# Mutating a minibinder against a DNA breaking-rejoining protein

The target was a DNA breaking-rejoining protein, or possibly one domain of it.

Target sequence: MRKITKTLLLSTLISATSFTIYAKNTEQKVNFLQSSPHTTLTGKFQGYDDVRYRVYAKKGQILKFDINSLGNLAYINIFAPGKKPGKDNALLIGSTIGFKGELTLPVDGDYIIQVYQMRNSARKNKTVKYTLDLELLSKVKQ

Starting minibinder: EEEELEDMDDEEAIAKLMERVRKEATKPSKKPKTLKIKAKDDGEIAEYSVTYYAKGDIFTFKQYKNGKLIKSFKLPFSQLVQ

Predicted complex (target, then binder):
Amino acid sequence: MRKITKTLLLSTLISATSFTIYAKNTEQKVNFLQSSPHTTLTGKFQGYDDVRYRVYAKKGQILKFDINSLGNLAYINIFAPGKKPGKDNALLIGSTIGFKGELTLPVDGDYIIQVYQMRNSARKNKTVKYTLDLELLSKVKQ
Amino acid sequence: EEEELEDMDDEEAIAKLMERVRKEATKPSKKPKTLKIKAKDDGEIAEYSVTYYAKGDIFTFKQYKNGKLIKSFKLPFSQLVQ
Repeated sequence: MRKITKTLLLSTLISATSFTIYAKNTEQKVNFLQSSPHTTLTGKFQGYDDVRYRVYAKKGQILKFDINSLGNLAYINIFAPGKKPGKDNALLIGSTIGFKGELTLPVDGDYIIQVYQMRNSARKNKTVKYTLDLELLSKVKQ
Repeated sequence: EEEELEDMDDEEAIAKLMERVRKEATKPSKKPKTLKIKAKDDGEIAEYSVTYYAKGDIFTFKQYKNGKLIKSFKLPFSQLVQ
């Protein structure tokens, strides 16, 4: 069927990009500066695409987020280590929390922060430019 | 009331309800409050509601579609009013 109609040649070369689902997203690792637990990420996406950030963190750390986009189109979800967007439930659901908030992280590992837009704007093929401020704090006073 | 029905899926409808909760919740309260919205998704009309109440500074939210519970969770008040 057409959803898997990508050319066999391209599929061979990019099968590691892994699609149905992988064709609609990008993933990058986030690094925080030692002297500052804050980073600002910028990006853009269109339609049903999304952008994913991988953040390594330890249990008990606090992840703060603040996402901004023109028209407030960009939302985030946060997934626990081993969980994936589209397959698993999010640990933090940005459409419920809003555009800023924080989360005490329950386990060690790589978290996925997904940036996306909701169906109403995605189906109109809107291009979303966003700024995502992340802060990863250690509350290790025990 | 159909002229006001937006084409929204569950996530969009719940997000609009939670936006109203964030604007209306000015202090924790043990007395439950319920907000409702109707939406149309591929020609199907659904009613969504969120009931919320607090115990101390912790809010409980219960989200419903057509009267059926679809999600329940807790948030501290400080995270709700930003």

Every structure and binding outcome here was predicted by computation, and nothing was measured.

## E12W/R22W

The first mutant, E12W/R22W, ranked far lower than the starting design. Both positions lay in the binder's first helix. E12 had rested against target M118 and N120 and hydrogen-bonded to the N120 backbone, while R22 had bonded to the backbone of target T96 and leaned on I97. The mutant could not be placed reliably on the target. Bulky, rigid tryptophans may be poor substitutes for flexible charged side chains here, but either mutation could have been responsible.

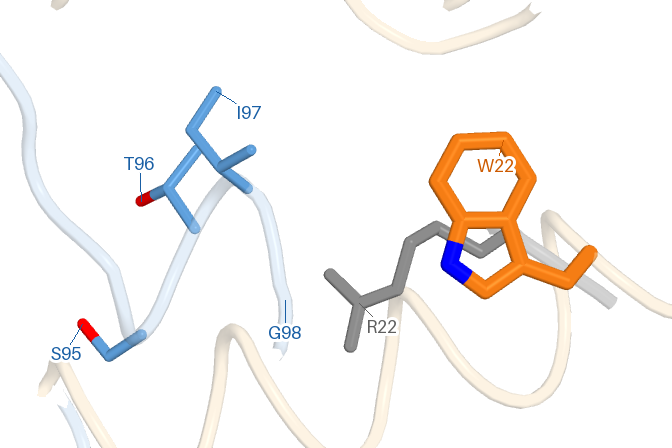
R22W near target S95, T96, I97 and G98, laid onto the earlier design's pose, with the old side chain gray, the new one orange and target residues blue. The close-ups each come from a single predicted structure, whose polar contacts are dashed; the discussion ignores those that don't recur across predictions.

## A15M

A15M was strongly disfavored by the calculation. In the starting design, this first-helix alanine sat against target S95 and M118; with methionine, no dependable binding pose emerged. Alanine's side chain is a single methyl group, which lets a helix lie very close to its partner. The likely explanation is that methionine did not fit in that space.

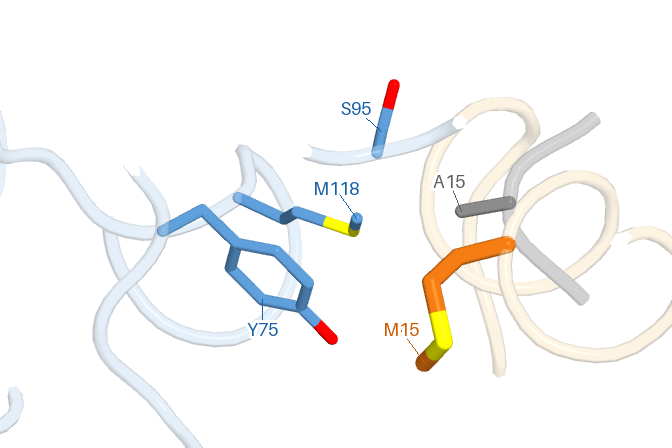
A15M beside target Y75, S95 and M118.

## Q82D

With Q82D, the modelled interaction got much weaker. Q82, the binder's last residue, had lain against target K100. An aspartate near a lysine might be expected to form a salt bridge, yet the prediction no longer settled on a pose. The shorter side chain may have lost the packing, although that contact alone hardly explains so large a drop.

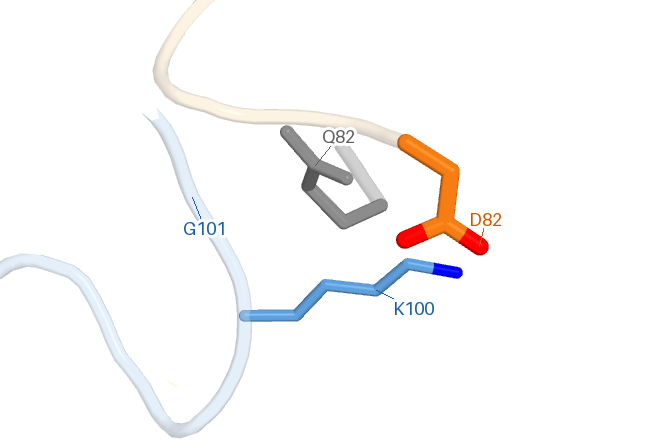
Q82D with target K100 and G101.

## R22M/Q82N

R22M/Q82N came out far behind in the prediction, leaving the starting design as the running best. Methionine could in principle cover target I97, but it could not replace the hydrogen bond from R22 to the target T96 backbone. Asparagine, like aspartate, shortened the side chain that had reached target K100. The mutant's placement was too uncertain to show new contacts, and the two effects could not be separated.

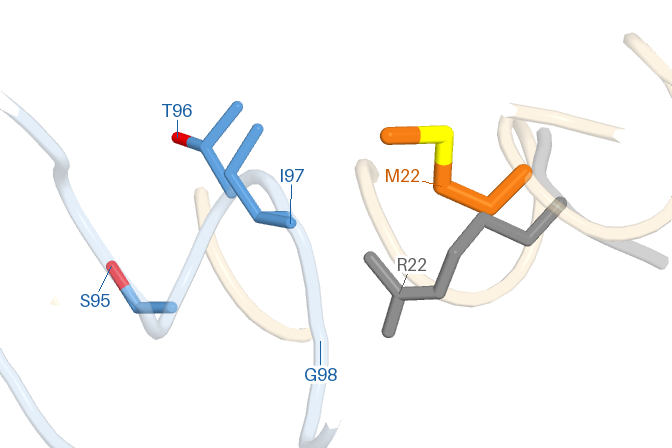
R22M laid onto the earlier design's pose, with target S95, T96, I97 and G98.

## R22Q/Q79R

The calculation heavily disfavored R22Q/Q79R and found no trustworthy pose for it. Glutamine at position 22 could still donate hydrogen bonds, but it had less reach than arginine toward the target T96 backbone. Q79, in the binder's C-terminal loop, had bonded to the backbone of target E102. Arginine there looked like a charge match for that glutamate, but any benefit failed to show in this pair.

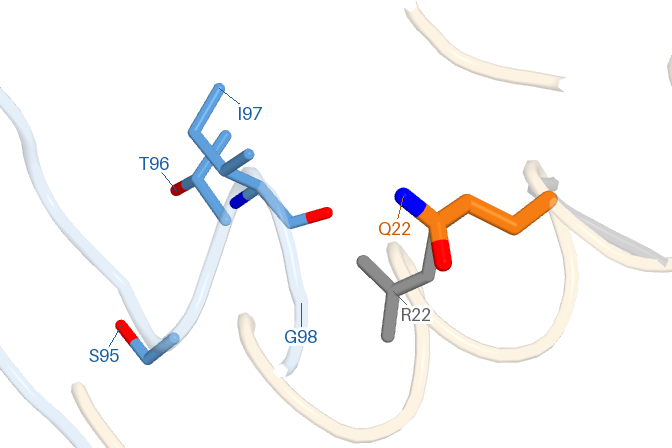
R22Q near target S95, T96, I97 and G98, laid onto the earlier design's pose.

## E12R/F73R

E12R/F73R also ranked far below the running best, with no well-defined placement. E12R reversed the charge of the residue lying on target M118 and N120, next to the positively charged target R119. F73R replaced an aromatic ring on the binder's fourth strand that had covered target T96. Charge repulsion and lost nonpolar packing are both plausible causes.

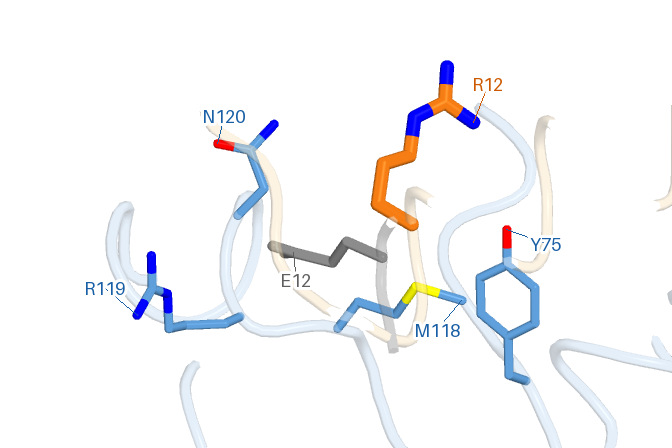
E12R laid onto the earlier design's pose, with target Y75, M118, R119 and N120.

## D9N

D9N came out ahead in the prediction and became the running best. D9, in the loop before the first helix, had packed against target R119, whereas the asparagine only grazed it. Binder E12 gained a salt bridge to R119, and binder R22 lost its packing on target I97. Removing an acid beside an arginine sounds costly, but D9 had not been making a salt bridge. Neutralizing it may have freed R119 to pair with E12.

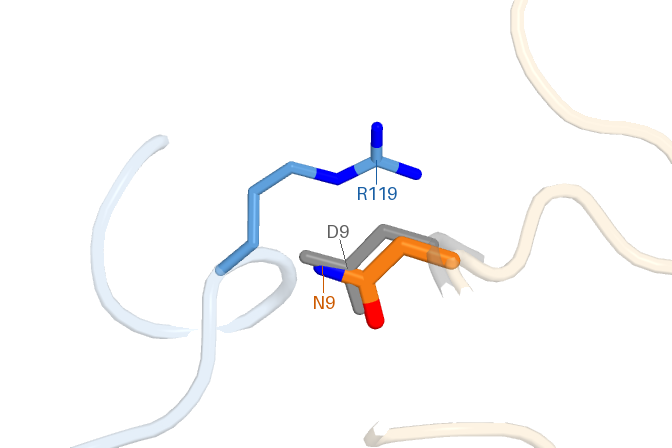
D9N next to target R119.

## L75V

Added to the D9N design, L75V weakened the modelled interaction. Leucine on the binder's fourth strand had packed against target I97, and valine scarcely reached it. Valine generally suits strands, but it is one carbon shorter, and this position appeared to need the length.

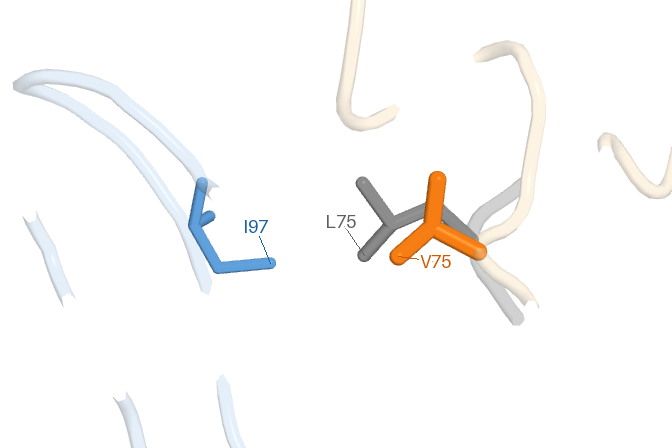
L75V facing target I97.

## Q79E

Q79E ranked lower than the running best. In that design Q79 packed against target E102, and the glutamate did the same, while binder K71 lost its contact with target I93. The mutation kept the side chain's shape but put one negative charge beside another, so repulsion is a reasonable inference.

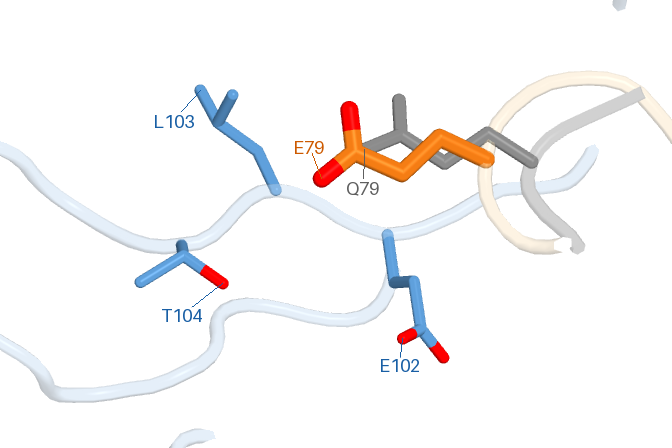
Q79E with target E102, L103 and T104, the old binder laid onto the new pose.

## E11Q

E11Q fell far behind in the prediction. From the first helix, E11 had nestled against target S95, Y116 and M118 and hydrogen-bonded to Y116. Glutamine is almost the same size, yet the mutant had no reliable pose. This suggested that the charged carboxylate mattered, since it accepts hydrogen bonds from a tyrosine hydroxyl more strongly than a neutral amide does.

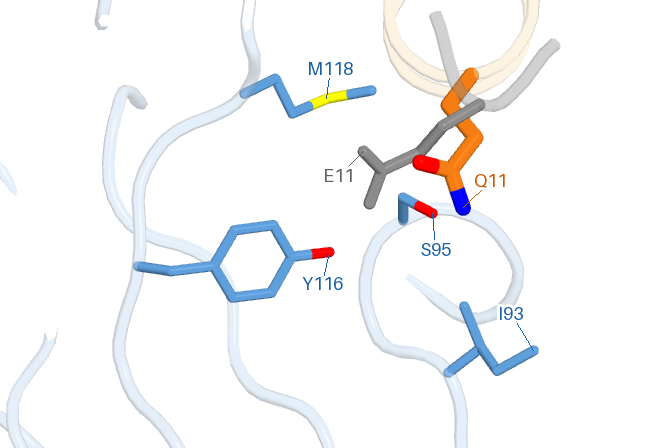
E11Q among target I93, S95, Y116 and M118.

## M18L

The modelled interaction became far weaker with M18L. M18, further along the first helix, had lain on target T96, and the leucine mutant could not be positioned with any certainty. Both residues are hydrophobic, so shape is the likelier cause: unbranched methionine can bend around a neighbor where leucine's forked end may not fit.

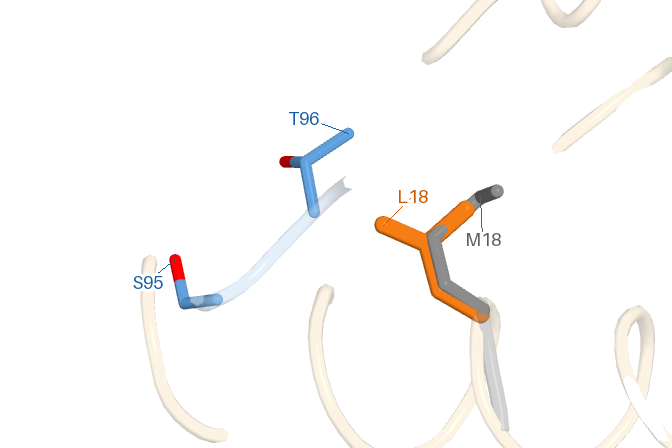
M18L beside target S95 and T96, laid onto the earlier design's pose.

## L75R

L75R was favored by the calculation, making D9N/L75R the running best. The arginine kept the packing on target I97 and added a hydrogen bond to the backbone of target E102. Elsewhere, the backbone of binder D7 and binder E12 gained hydrogen bonds to target N120, while E12 gave up its salt bridge to R119.

Together with the valine result, this pointed to the value of reach at position 75. Arginine's long nonpolar stem could apparently stand in for leucine while its tip found a polar partner.

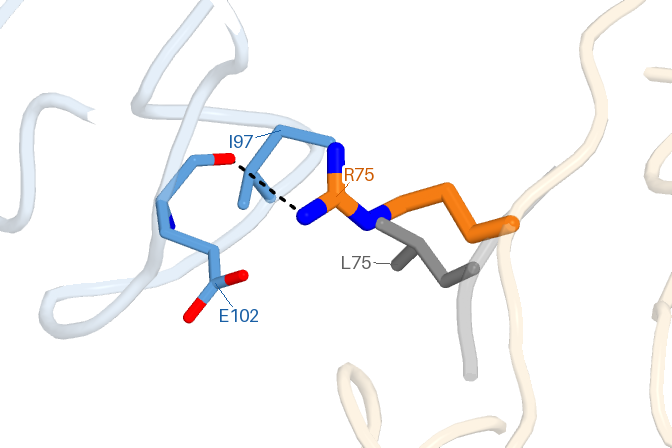
L75R with target I97 and E102.

## M8L

M8L ranked about level with the running best and was not kept. Methionine and leucine alike only brushed target R119 and N120 from the binder's N-terminal loop. The salt bridge between binder E12 and target R119 returned without a predicted benefit, so that bridge alone was a poor guide to rank. The same substitution that had been costly at position 18 made little difference at this loosely engaged site.

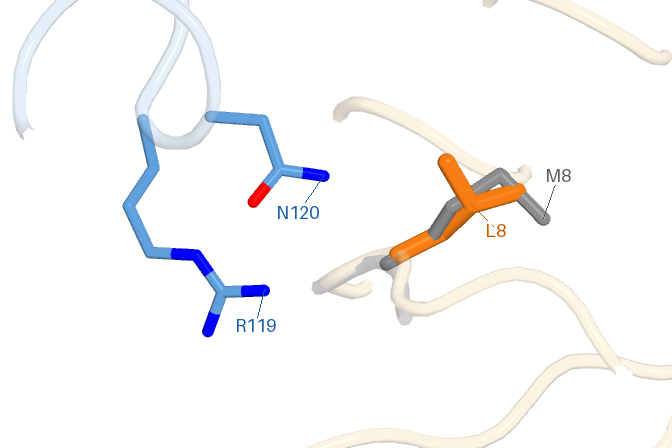
M8L near target R119 and N120.

## E11Q/R22K

E11Q/R22K was strongly disfavored and yielded no convincing pose. In the running best, E11 hydrogen-bonded to target S95 and Y116 and packed on them and on M118, while R22 bonded to the backbone of target T96 and I97. Lysine kept the charge but lacked the broad guanidinium group that can bridge neighboring carbonyls. Because E11Q had already been damaging alone, however, this mutant said little about lysine.

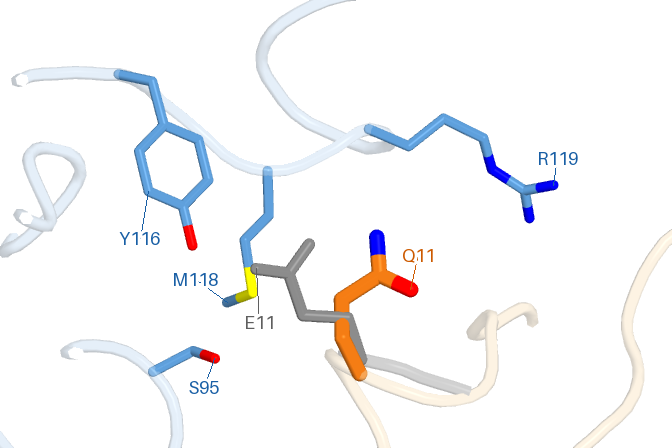
E11Q laid onto the earlier design's pose, with target S95, Y116, M118 and R119.

## E11Q on the D9N/L75R design

By itself, E11Q again ranked far lower than the running best. The glutamate's bonds to target S95 and Y116 gave way to an uncertain placement, even with R22 intact and R75 present. E11Q was therefore enough to account for a drop like that of the preceding double mutant.

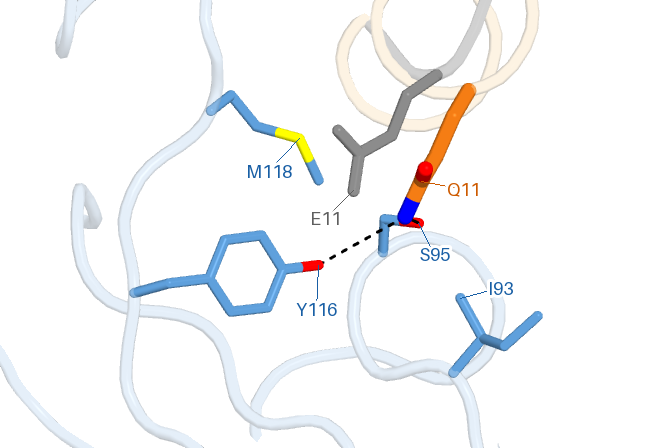
E11Q with target I93, S95, Y116 and M118.

## K30S/Q63F

K30S/Q63F strengthened the modelled interaction and became the running best. Loop position 30 made no persistent target contact as lysine or serine. On the third strand, Q63 had just skimmed target T96, and phenylalanine made no lasting contact. The gains lay elsewhere: binder I14 packed on target T96 and binder K71 hydrogen-bonded to it, while E12 lost a hydrogen bond to target N120. An indirect adjustment of the binder's fold or pose is possible, but neither mutation could be credited individually.

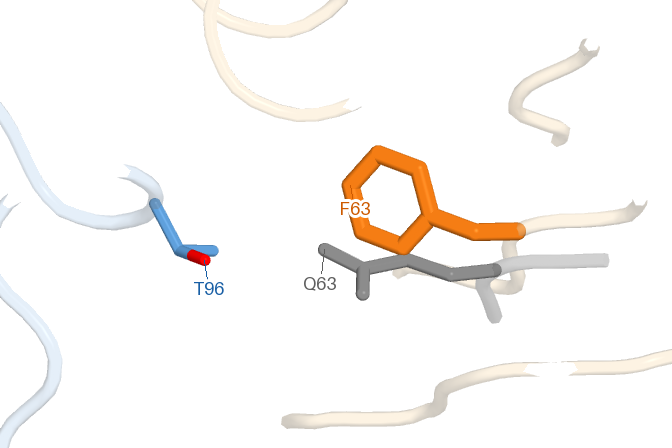
Q63F near target T96.

## The best design

The overall best carried D9N/K30S/Q63F/L75R. It ranked far higher than the starting design, and its interface was predicted with confidence.

Final sequence: EEEELEDMNDEEAIAKLMERVRKEATKPSSKPKTLKIKAKDDGEIAEYSVTYYAKGDIFTFKFYKNGKLIKSFKRPFSQLVQ

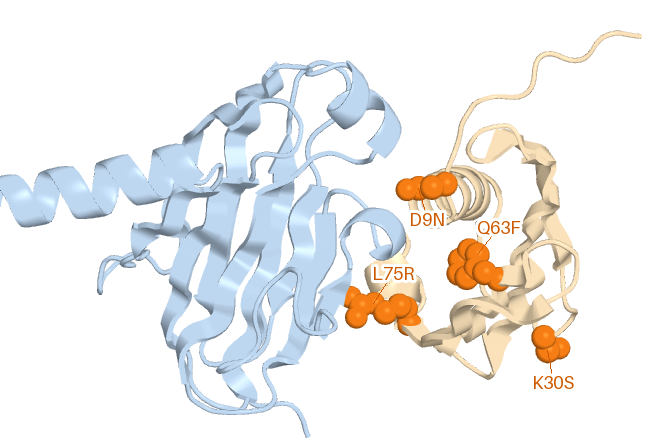
The whole final complex, with the target pale blue, the binder pale orange and side chains that differ from the start shown as orange spheres.

## What this target wants from a binder

The predictions favored a closely fitted first helix across target S95, T96, Y116 and M118. The clearest preferences were for glutamate at binder position 11, a small alanine at 15 and a flexible methionine at 18. Binder I14, K71 and F73 also gathered around target T96. R22 bonded to the target backbone at T96 and I97, although it was never mutated alone, and neither were E12 or F73.

Near target R119 and R123, the best model used binder D7, D41 and D42 for salt bridges, with E12 bonding to the backbone of target R119 and N120. Even so, neutral asparagine was preferred to aspartate at position 9. Toward target I97, K100 and E102, the calculation favored a long arginine at binder position 75 and retaining the glutamines at 79 and 82.

The predictions argued against neutralizing E11, enlarging A15, branching M18, shortening position 75 or placing acids at 79 and 82. Even conservative substitutions were predicted to be costly where the binder fitted closely against the target.